A lone arginine stood out among the glutamates along one helical face of the target, an anti-sigma-28 factor FlgM C-terminal domain-containing protein from an Armatimonadota bacterium. The binder was a helical minibinder of 68 residues.

Target sequence: MDNTINPETTNEIGPTGASHQTRQMETDTVTEEREVLIQRAGEANTVGDARKVIDQIYEHKKMYQGDEGVSALDAALARLEGMVG

Starting binder: SLSPEEFTEEMKKRLKDSIKKNPSDAKAFILSLREEAKEFFKSQGLNVKEATYDLLIELRKVRRAQLQ

Predicted complex (target, then binder):
Amino acid sequence: MDNTINPETTNEIGPTGASHQTRQMETDTVTEEREVLIQRAGEANTVGDARKVIDQIYEHKKMYQGDEGVSALDAALARLEGMVG
Amino acid sequence: SLSPEEFTEEMKKRLKDSIKKNPSDAKAFILSLREEAKEFFKSQGLNVKEATYDLLIELRKVRRAQLQ
């Protein structure tokens, strides 16, 4: 048994042999960016900080608009926009 | 060993060179640079997720500037 073969299960397409790994890296990136943005949204305590995070959230949603998980940022966005007025 | 600033400039340089050679692969290349950067930031004792996010923002700016 070889637990090192987890990369092999990611190779499902020939010409895109790295495609599964690329999709995993994209998924990890989206998840980590979302976590950073949620944390920053909770830490924002000035209008300037809130606006920066708002801009970052909109960029994230634009970049990953096909990802269902981006809606997780909607509550944070609404709160930040309430801070900005 | 490189400082975080020197590392960031090296990542930007690699991206610029990669775009010159194969502009259609820039997004995938950025993801690979991100993975390398996580190990570097970890070795520096930085907040890996935040530092990686900030680097990614800078790399995306380079990509946009280089491709326009």
């Amino acid at each position: 048994m070889d637990n090192t073969i987890n990369p092999e299960t990611t190779n499902e397409i020939g010409p895109t042999g790295a495609s599964h790994q690329t999709r995993q890296m994209e998924t990890d990136t989206v998840t980590e960016e979302r976590e950073v943005l949620i944390q920053r949204a909770g830490e924002a305590n000035t209008v300037g900080d809130a606006r920066k995070v708002i801009d970052q959230i909109y960029e994230h949603k634009k970049m990953y608009q096909g990802d269902e998980g981006v809606s997780a940022l909607d509550a944070a966005l609404a709160r930040l926009e309430g801070m900005v007025g | 060993s490189l400082s975080p600033e020197e590392f960031t400039e090296e990542m930007k340089k690699r991206l610029k060179d990669s775009i010159k050679k194969n502009p259609s692969d820039a997004k995938a290349f950025i993801l690979s640079l991100r993975e390398e950067a996580k190990e570097f930031f970890k070795s520096q004792g930085l907040n890996v997720k935040e530092a990686t996010y900030d680097l990614l923002i800078e790399l995306r700016k380079v990509r946009r500037a280089q491709l326009q």

All structures and outcomes were computed, with each mutation's effect inferred from a prediction of the interface and never measured. Each mutant was made from, and compared with, the best design up to that point, called the incumbent. Mutations always refer to the binder.

## Mutant 1: L56N

L56, on binder helix 3, rested against target E33. The predicted effect of L56N on binding was a reduction, and the starting design remained the incumbent. The asparagine formed a hydrogen bond to E33, but polar groups must shed water to pair up, and that bond probably did not repay the loss of leucine's nonpolar contact.

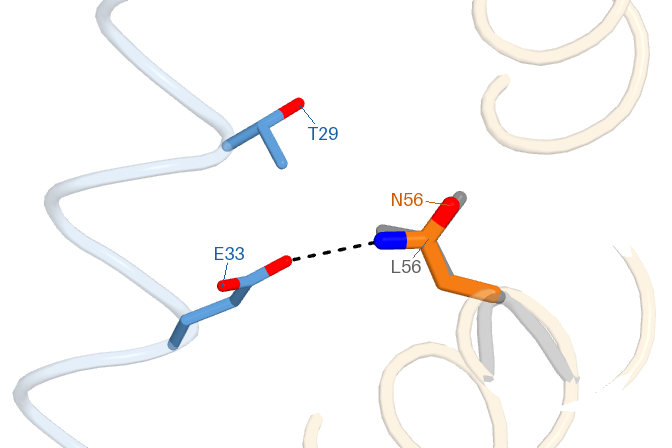
L56N near target T29 and E33, with the old binder laid onto the new pose; in the close-ups, the old side chain is gray, the new one orange and target residues blue. Here and below, any dashes link polar atoms that lie close in one sampled model; the description keeps to bonds found in a majority of the models.

## Mutant 2: L31A, K49Y, Y53G

L31 on helix 2 lay against target M25 and E26. On helix 3, K49 formed a salt bridge with target E35, and Y53 covered target E33, V36, L37 and R40. Predicted engagement of the target waned sharply, and the mutant was dropped. It could not be placed with confidence. Removing two bulky side chains and a charge pair plausibly stripped the interface, though no single mutation could be blamed.

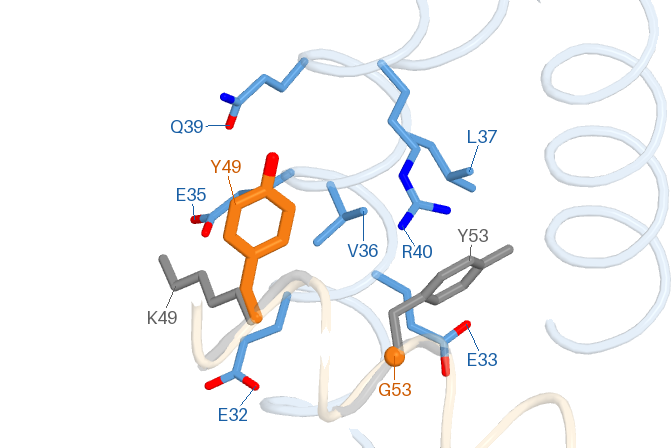
Y53G and K49Y near target E32, E33, E35, V36, L37, Q39 and R40, with the mutant laid onto the earlier pose.

## Mutant 3: E35Q, K38E, E50Q

On helix 2, binder E35 grazed target M25 and K38 paired with target E32. Binder E50, on helix 3, sat near the like charge of target E43. This mutant was predicted to bind far more loosely and was discarded. No reliable pose emerged. K38E would have set one acid against another, a reasonable suspect, but it was not tested alone.

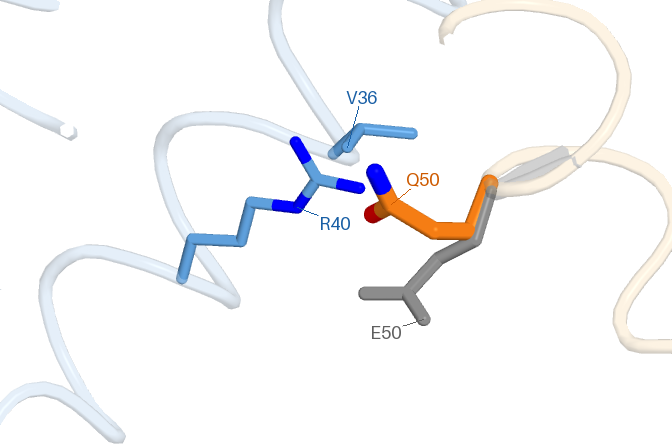
E50Q near target V36 and R40, with the mutant laid onto the earlier pose.

## Mutant 4: L31H, R34N, D54Y

L31 contacted target M25 and E26, while R34, also on helix 2, lay against target T29, hydrogen-bonded to it and formed a salt bridge with target E32. D54 on helix 3 paired with target R40. The computed call on these mutations was strongly unfavorable, and none was kept. The binder's position was left uncertain. Neither asparagine nor tyrosine could replace the lost charges, which may have compounded the more polar residue at 31.

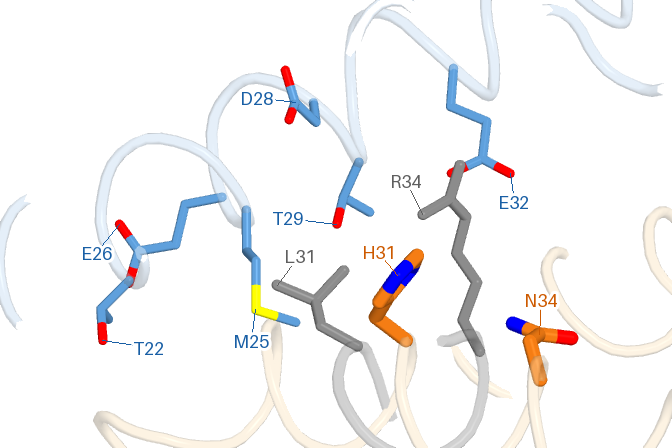
L31H and R34N near target T22, M25, E26, D28, T29 and E32.

## Mutant 5: E50R, Y53D, L56M

All three positions lay on helix 3, with E50 near target E43, Y53 across the patch around target V36 and L37, and L56 against target E33. The mutant was predicted to engage the target far less strongly than the incumbent, which stayed. It had no dependable pose. An aspartate facing a nonpolar patch beside E33 seemed the likeliest problem, although E50R also brought a positive charge near target R40.

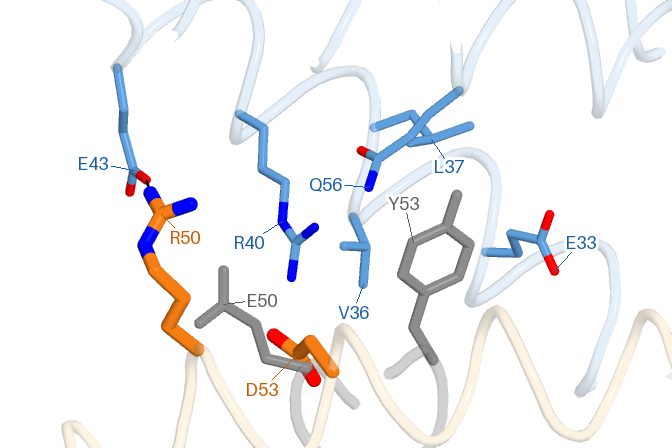
Y53D and E50R near target E33, V36, L37, R40, E43 and Q56.

## Mutant 6: E35M

Binder E35 on helix 2 made only glancing contact with target M25. With E35M, predicted affinity increased, and this mutant became the incumbent. The methionine also only brushed M25, and binder L56 lost its close contact with target E33, so the contacts did not explain the gain. Removing a negative charge near an acidic surface may have helped.

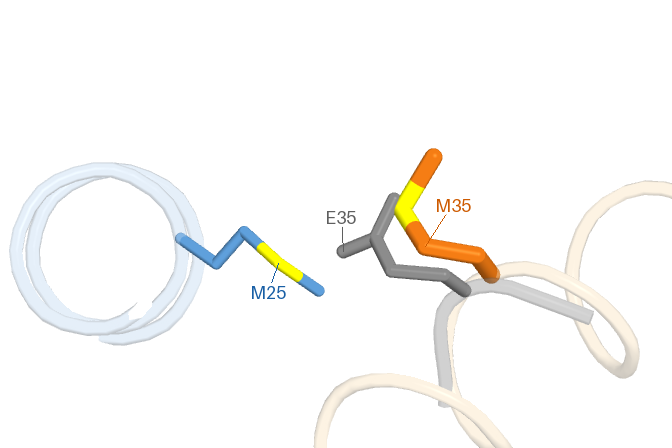
E35M beside target M25.

## Mutant 7: P4K

P4, at the start of binder helix 1, had no lasting contact with the target. The modelled effect of P4K on binding was neutral, and it was not kept. The lysine found no partner either, and was presumably too distant for its charge to matter.

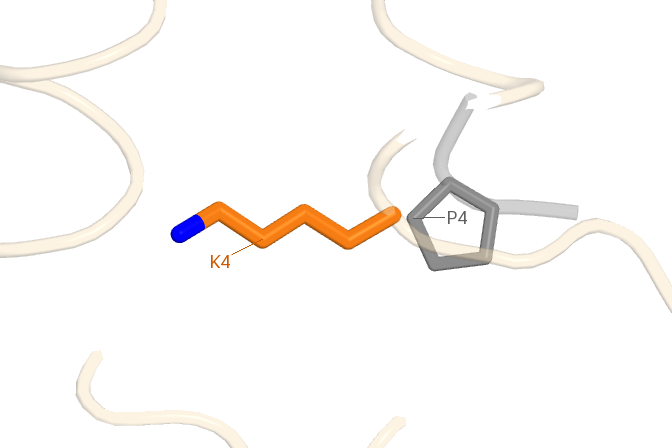
P4K, with no target residue close enough to draw.

## Mutant 8: K21A, A28K, I57V

K21, A28 and I57 lay on binder helices 1, 2 and 3, respectively, and none touched the target consistently. Predicted engagement intensified, and all three mutations passed into the new incumbent. K28 just reached target T22, while A21 and V57 stayed clear. So faint a contact explained little, and the gain could not be assigned to any one mutation.

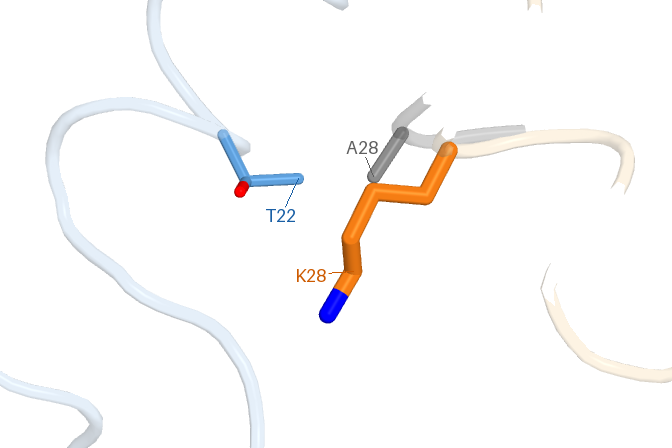
A28K beside target T22.

## Mutant 9: K38Y

K38 on helix 2 held a salt bridge with target E32. The K38Y mutant was predicted to bind much more loosely and was set aside. The tyrosine leaned on E32 and hydrogen-bonded to it, so contact itself survived. The positive charge was probably what counted, a reading consistent with the earlier loss in the mutant carrying K38E.

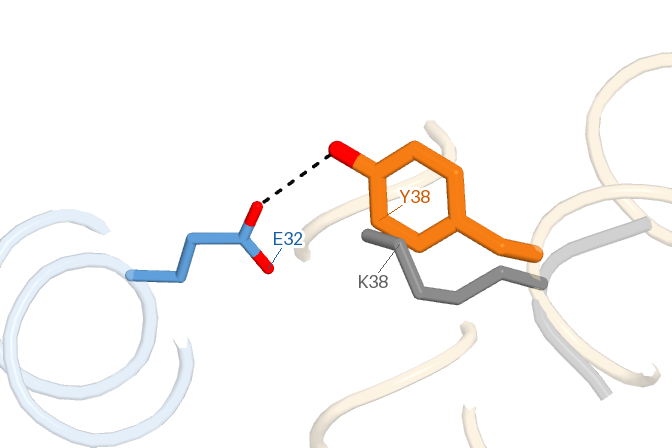
K38Y beside target E32.

## Mutant 10: K16R

K16 on helix 1 made no regular contact with the target. The computed call on K16R was neutral, leaving the incumbent in place. The arginine kept the same charge and likewise stayed off the interface.

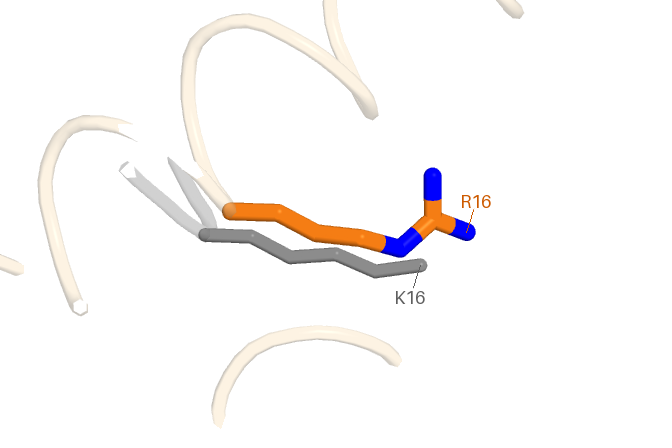
K16R, with no target residue near enough to show.

## Mutant 11: D25K

D25 sat in the loop between binder helices 1 and 2, without a steady partner on the target. The D25K mutant was predicted to engage about as strongly as the incumbent and did not replace it. The lysine made no lasting contact, suggesting that extra positive charge did little without an acid within reach.

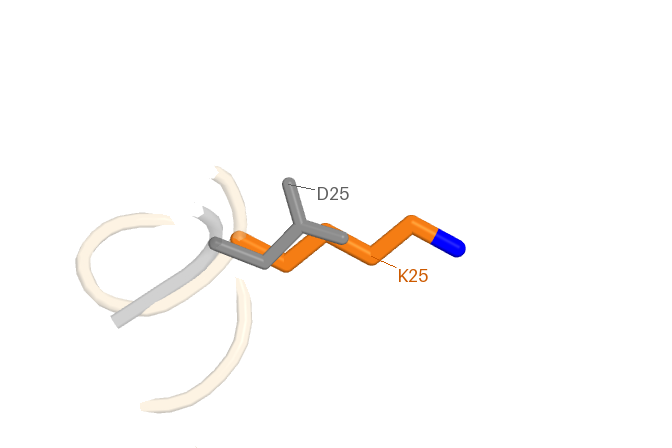
D25K, with no target residue in drawing range.

## Mutant 12: Y53H

The ring of Y53, on helix 3, spanned target E33, V36, L37 and R40. With Y53H, predicted affinity fell steeply, and tyrosine was retained. Histidine still met E33 and V36 but lost L37 and R40, and a new contact between binder L31 and target T29 did not compensate. The patch appeared to need a larger, less polar ring, which also fitted the losses in mutants with glycine or aspartate here.

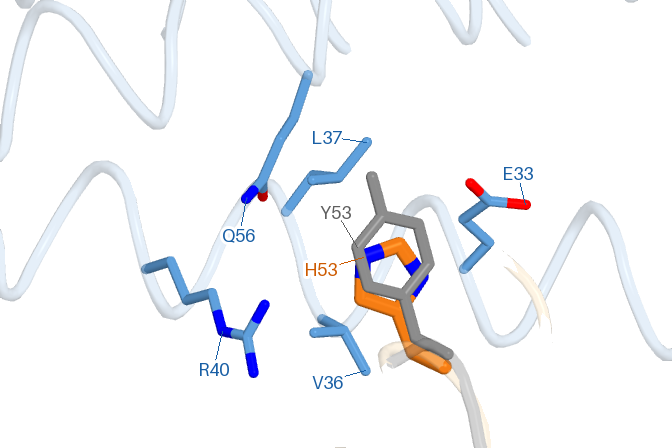
Y53H near target E33, V36, L37, R40 and Q56.

## Mutant 13: R60F

R60 on helix 3 formed a salt bridge with target E33, lay against target M63 and hydrogen-bonded to target Y64. The predicted effect of R60F was a large reduction in binding, so the incumbent stood. Phenylalanine nestled against M63 and Y64, and binder L31 again picked up target T29, but the salt bridge and hydrogen bond were gone. Arginine probably suited this spot because it combined a nonpolar stem with a charged, hydrogen-bonding tip.

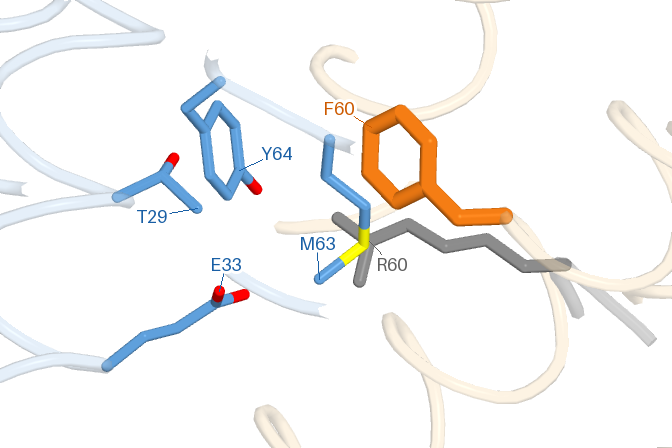
R60F near target T29, E33, M63 and Y64.

## Mutant 14: D25K, S32M, L56M

Loop residue D25 had no steady contact, S32 on helix 2 skimmed target M25, and L56 on helix 3 by now only brushed target T29 and E33. Predicted engagement intensified, and this mutant became the incumbent.

The pose shifted, and binder M32 settled against I5, P7 and T10 near the target's N-terminus. Helix 1 joined in, with R14 lying against target N3, and S18 touching target I5 and hydrogen-bonding to its backbone. K25 remained free, and M56 touched as lightly as the leucine had. Since D25K alone had been neutral, a methionine at 32 offering nonpolar surface to I5 and P7 was the most plausible cause, although S32M was never isolated.

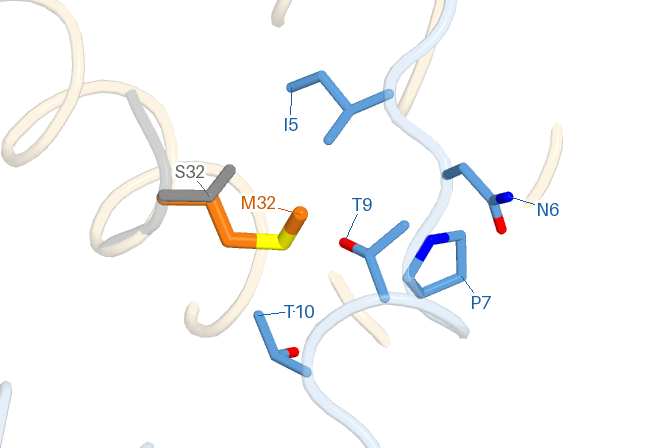
S32M near target I5, N6, P7, T9 and T10, with the old binder laid onto the new pose.

## Mutant 15: E10V, K16R, R63M

In the shifted pose, binder E10 on helix 1 hydrogen-bonded to target N3, while K16 on the same helix and R63 on helix 3 had no regular partners. The mutant was predicted to bind much like the incumbent and was not carried forward. None of the new side chains held a contact, and binder M32 slipped off target T10. The contacts with N3 and T10 that disappeared therefore seemed to be of minor value.

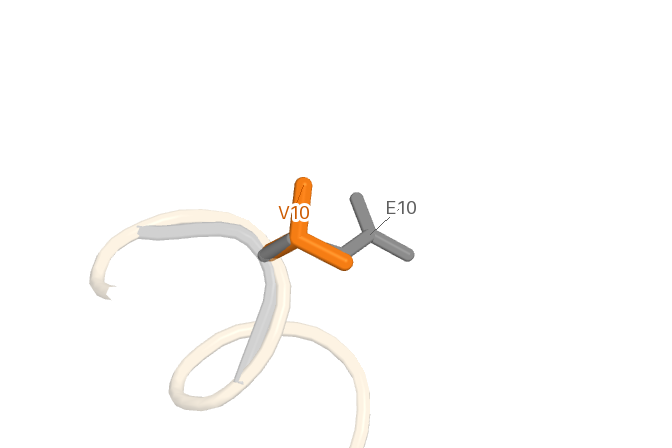
E10V, with the old binder laid onto the new pose and no target residue close enough to draw.

## Mutant 16: E5D

Binder E5, early in helix 1, had no persistent target contact. The computed call on E5D was neutral, and the incumbent stayed. The shorter acid made no contact either. A hydrogen bond that the incumbent had between binder K28 and the backbone of target P7 disappeared, apparently at little cost.

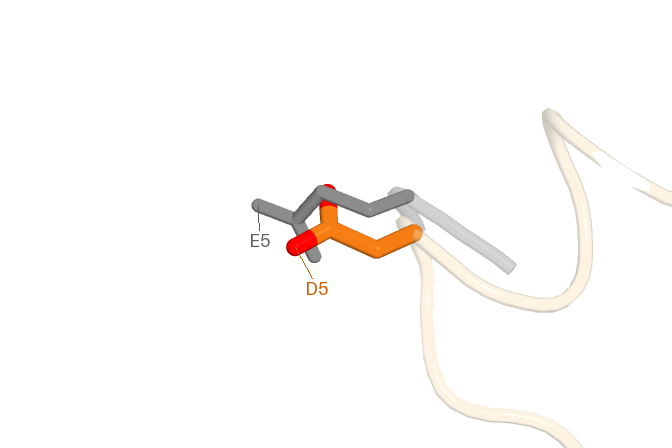
E5D, with no target residue near enough to show.

## Mutant 17: K16R

K16 on helix 1 still lacked a target partner after the pose shift. On this background, the K16R mutant was predicted to engage about as strongly as the incumbent and was not kept. Arginine again reached nothing, suggesting that either basic residue would serve.

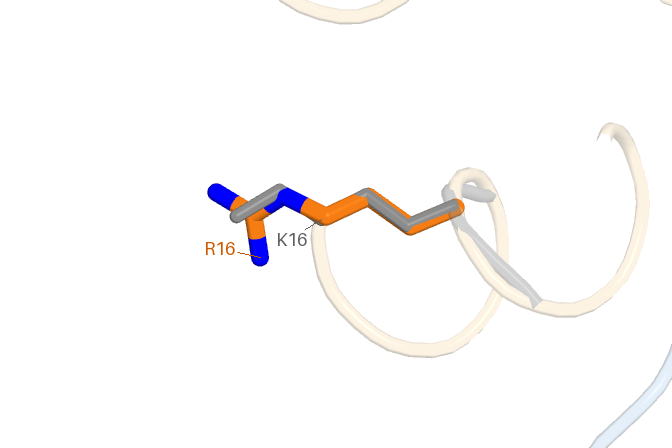
K16R, with no target residue in drawing range.

## Mutant 18: S24G

S24, in the loop before binder helix 2, made no steady contact. With S24G, predicted affinity roughly matched that of the incumbent, which was retained. The glycine stayed off the target, but binder K27 gained a salt bridge with target E26. That pair may have been too exposed to water to add much.

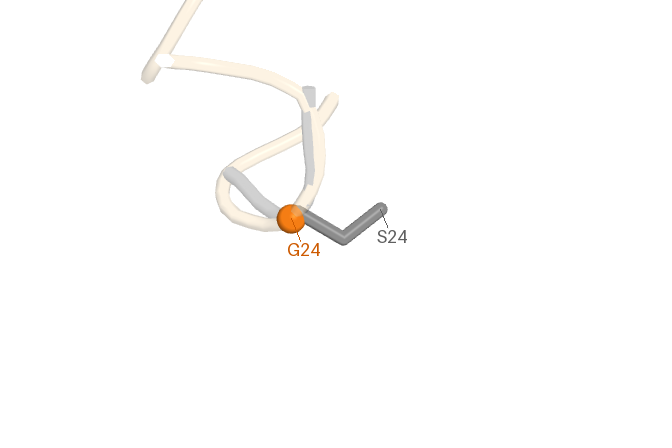
S24G, with no target residue close enough to draw.

## Mutant 19: S18A, F29N, Y53D

S18 on helix 1 touched target I5 and hydrogen-bonded to its backbone, F29 on helix 2 rested on target I5 and P7, and Y53 covered its patch from target E33 to R40. The predicted effect was a large reduction in binding, and the mutant was dropped. No trustworthy pose was found. The mutations removed aromatic rings from two separate parts of the interface, along with a hydrogen-bonding hydroxyl. Y53D might have sufficed, given the Y53H result, so the importance of S18 and F29 remained open.

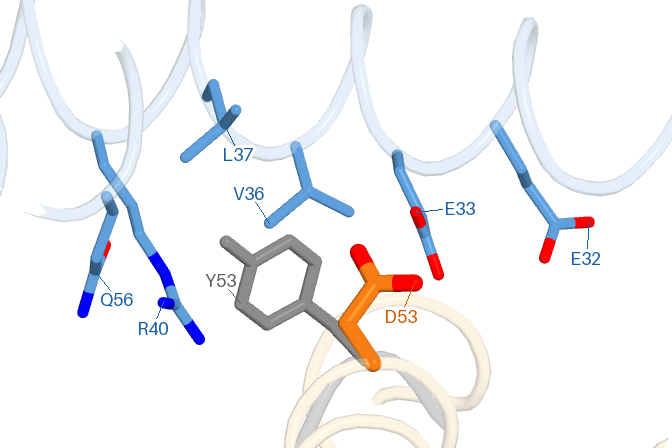
Y53D near target E32, E33, V36, L37, R40 and Q56, with the mutant laid onto the earlier pose.

## The resulting design

Mutant 14 was the best design overall, carrying K21A, D25K, A28K, S32M, E35M, L56M and I57V. Its interface was modelled with confidence, and its predicted binding was far better than that of the starting design.

Final binder: SLSPEEFTEEMKKRLKDSIKANPSKAKKFILMLRMEAKEFFKSQGLNVKEATYDLMVELRKVRRAQLQ

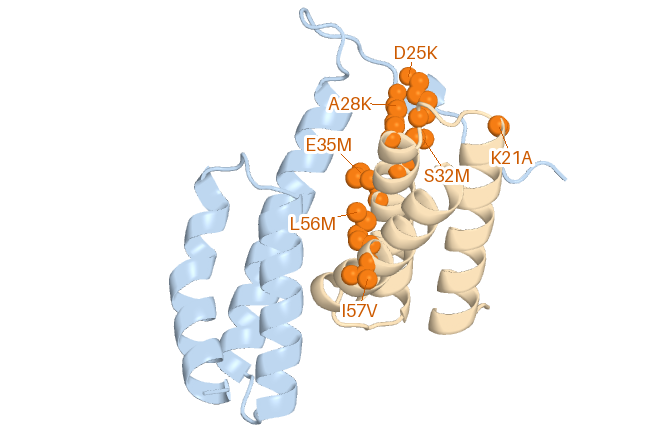
The whole final complex, with the target pale blue, the binder pale orange and side chains that differ from the start shown as orange spheres.

## What the target wanted

The predictions favored a large aromatic side chain at binder position 53, covering target V36 and L37 and reaching E33 and R40. They also favored positive charges facing the target's glutamates: lysine at 38 for E32, and arginine at 60 for E33, where it also met M63 and Y64. These three positions had the clearest support, since a single mutation at each caused a large predicted loss.

Around that core, the favored model paired binder R34 with target E32, binder K49 with target E35, and binder E50 and D54 with target R40, while binder L31 lay on target M25 and E26. These positions were only changed in combination, so their individual worth was uncertain.

The gains came from the margins. Methionine was preferred to glutamate at binder position 35. The best design also offered the target's N-terminal I5 and P7 a nonpolar surface of F29, M32 and L33, with S18 bonding to the backbone of I5. Mutations at binder positions 4, 5, 16, 24 and 25 made little difference on their own.

The predictions argued against shrinking the ring at 53, placing asparagine at 56, or trading the charges at 38 and 60 for aromatic rings, even when the replacement made new contacts of its own.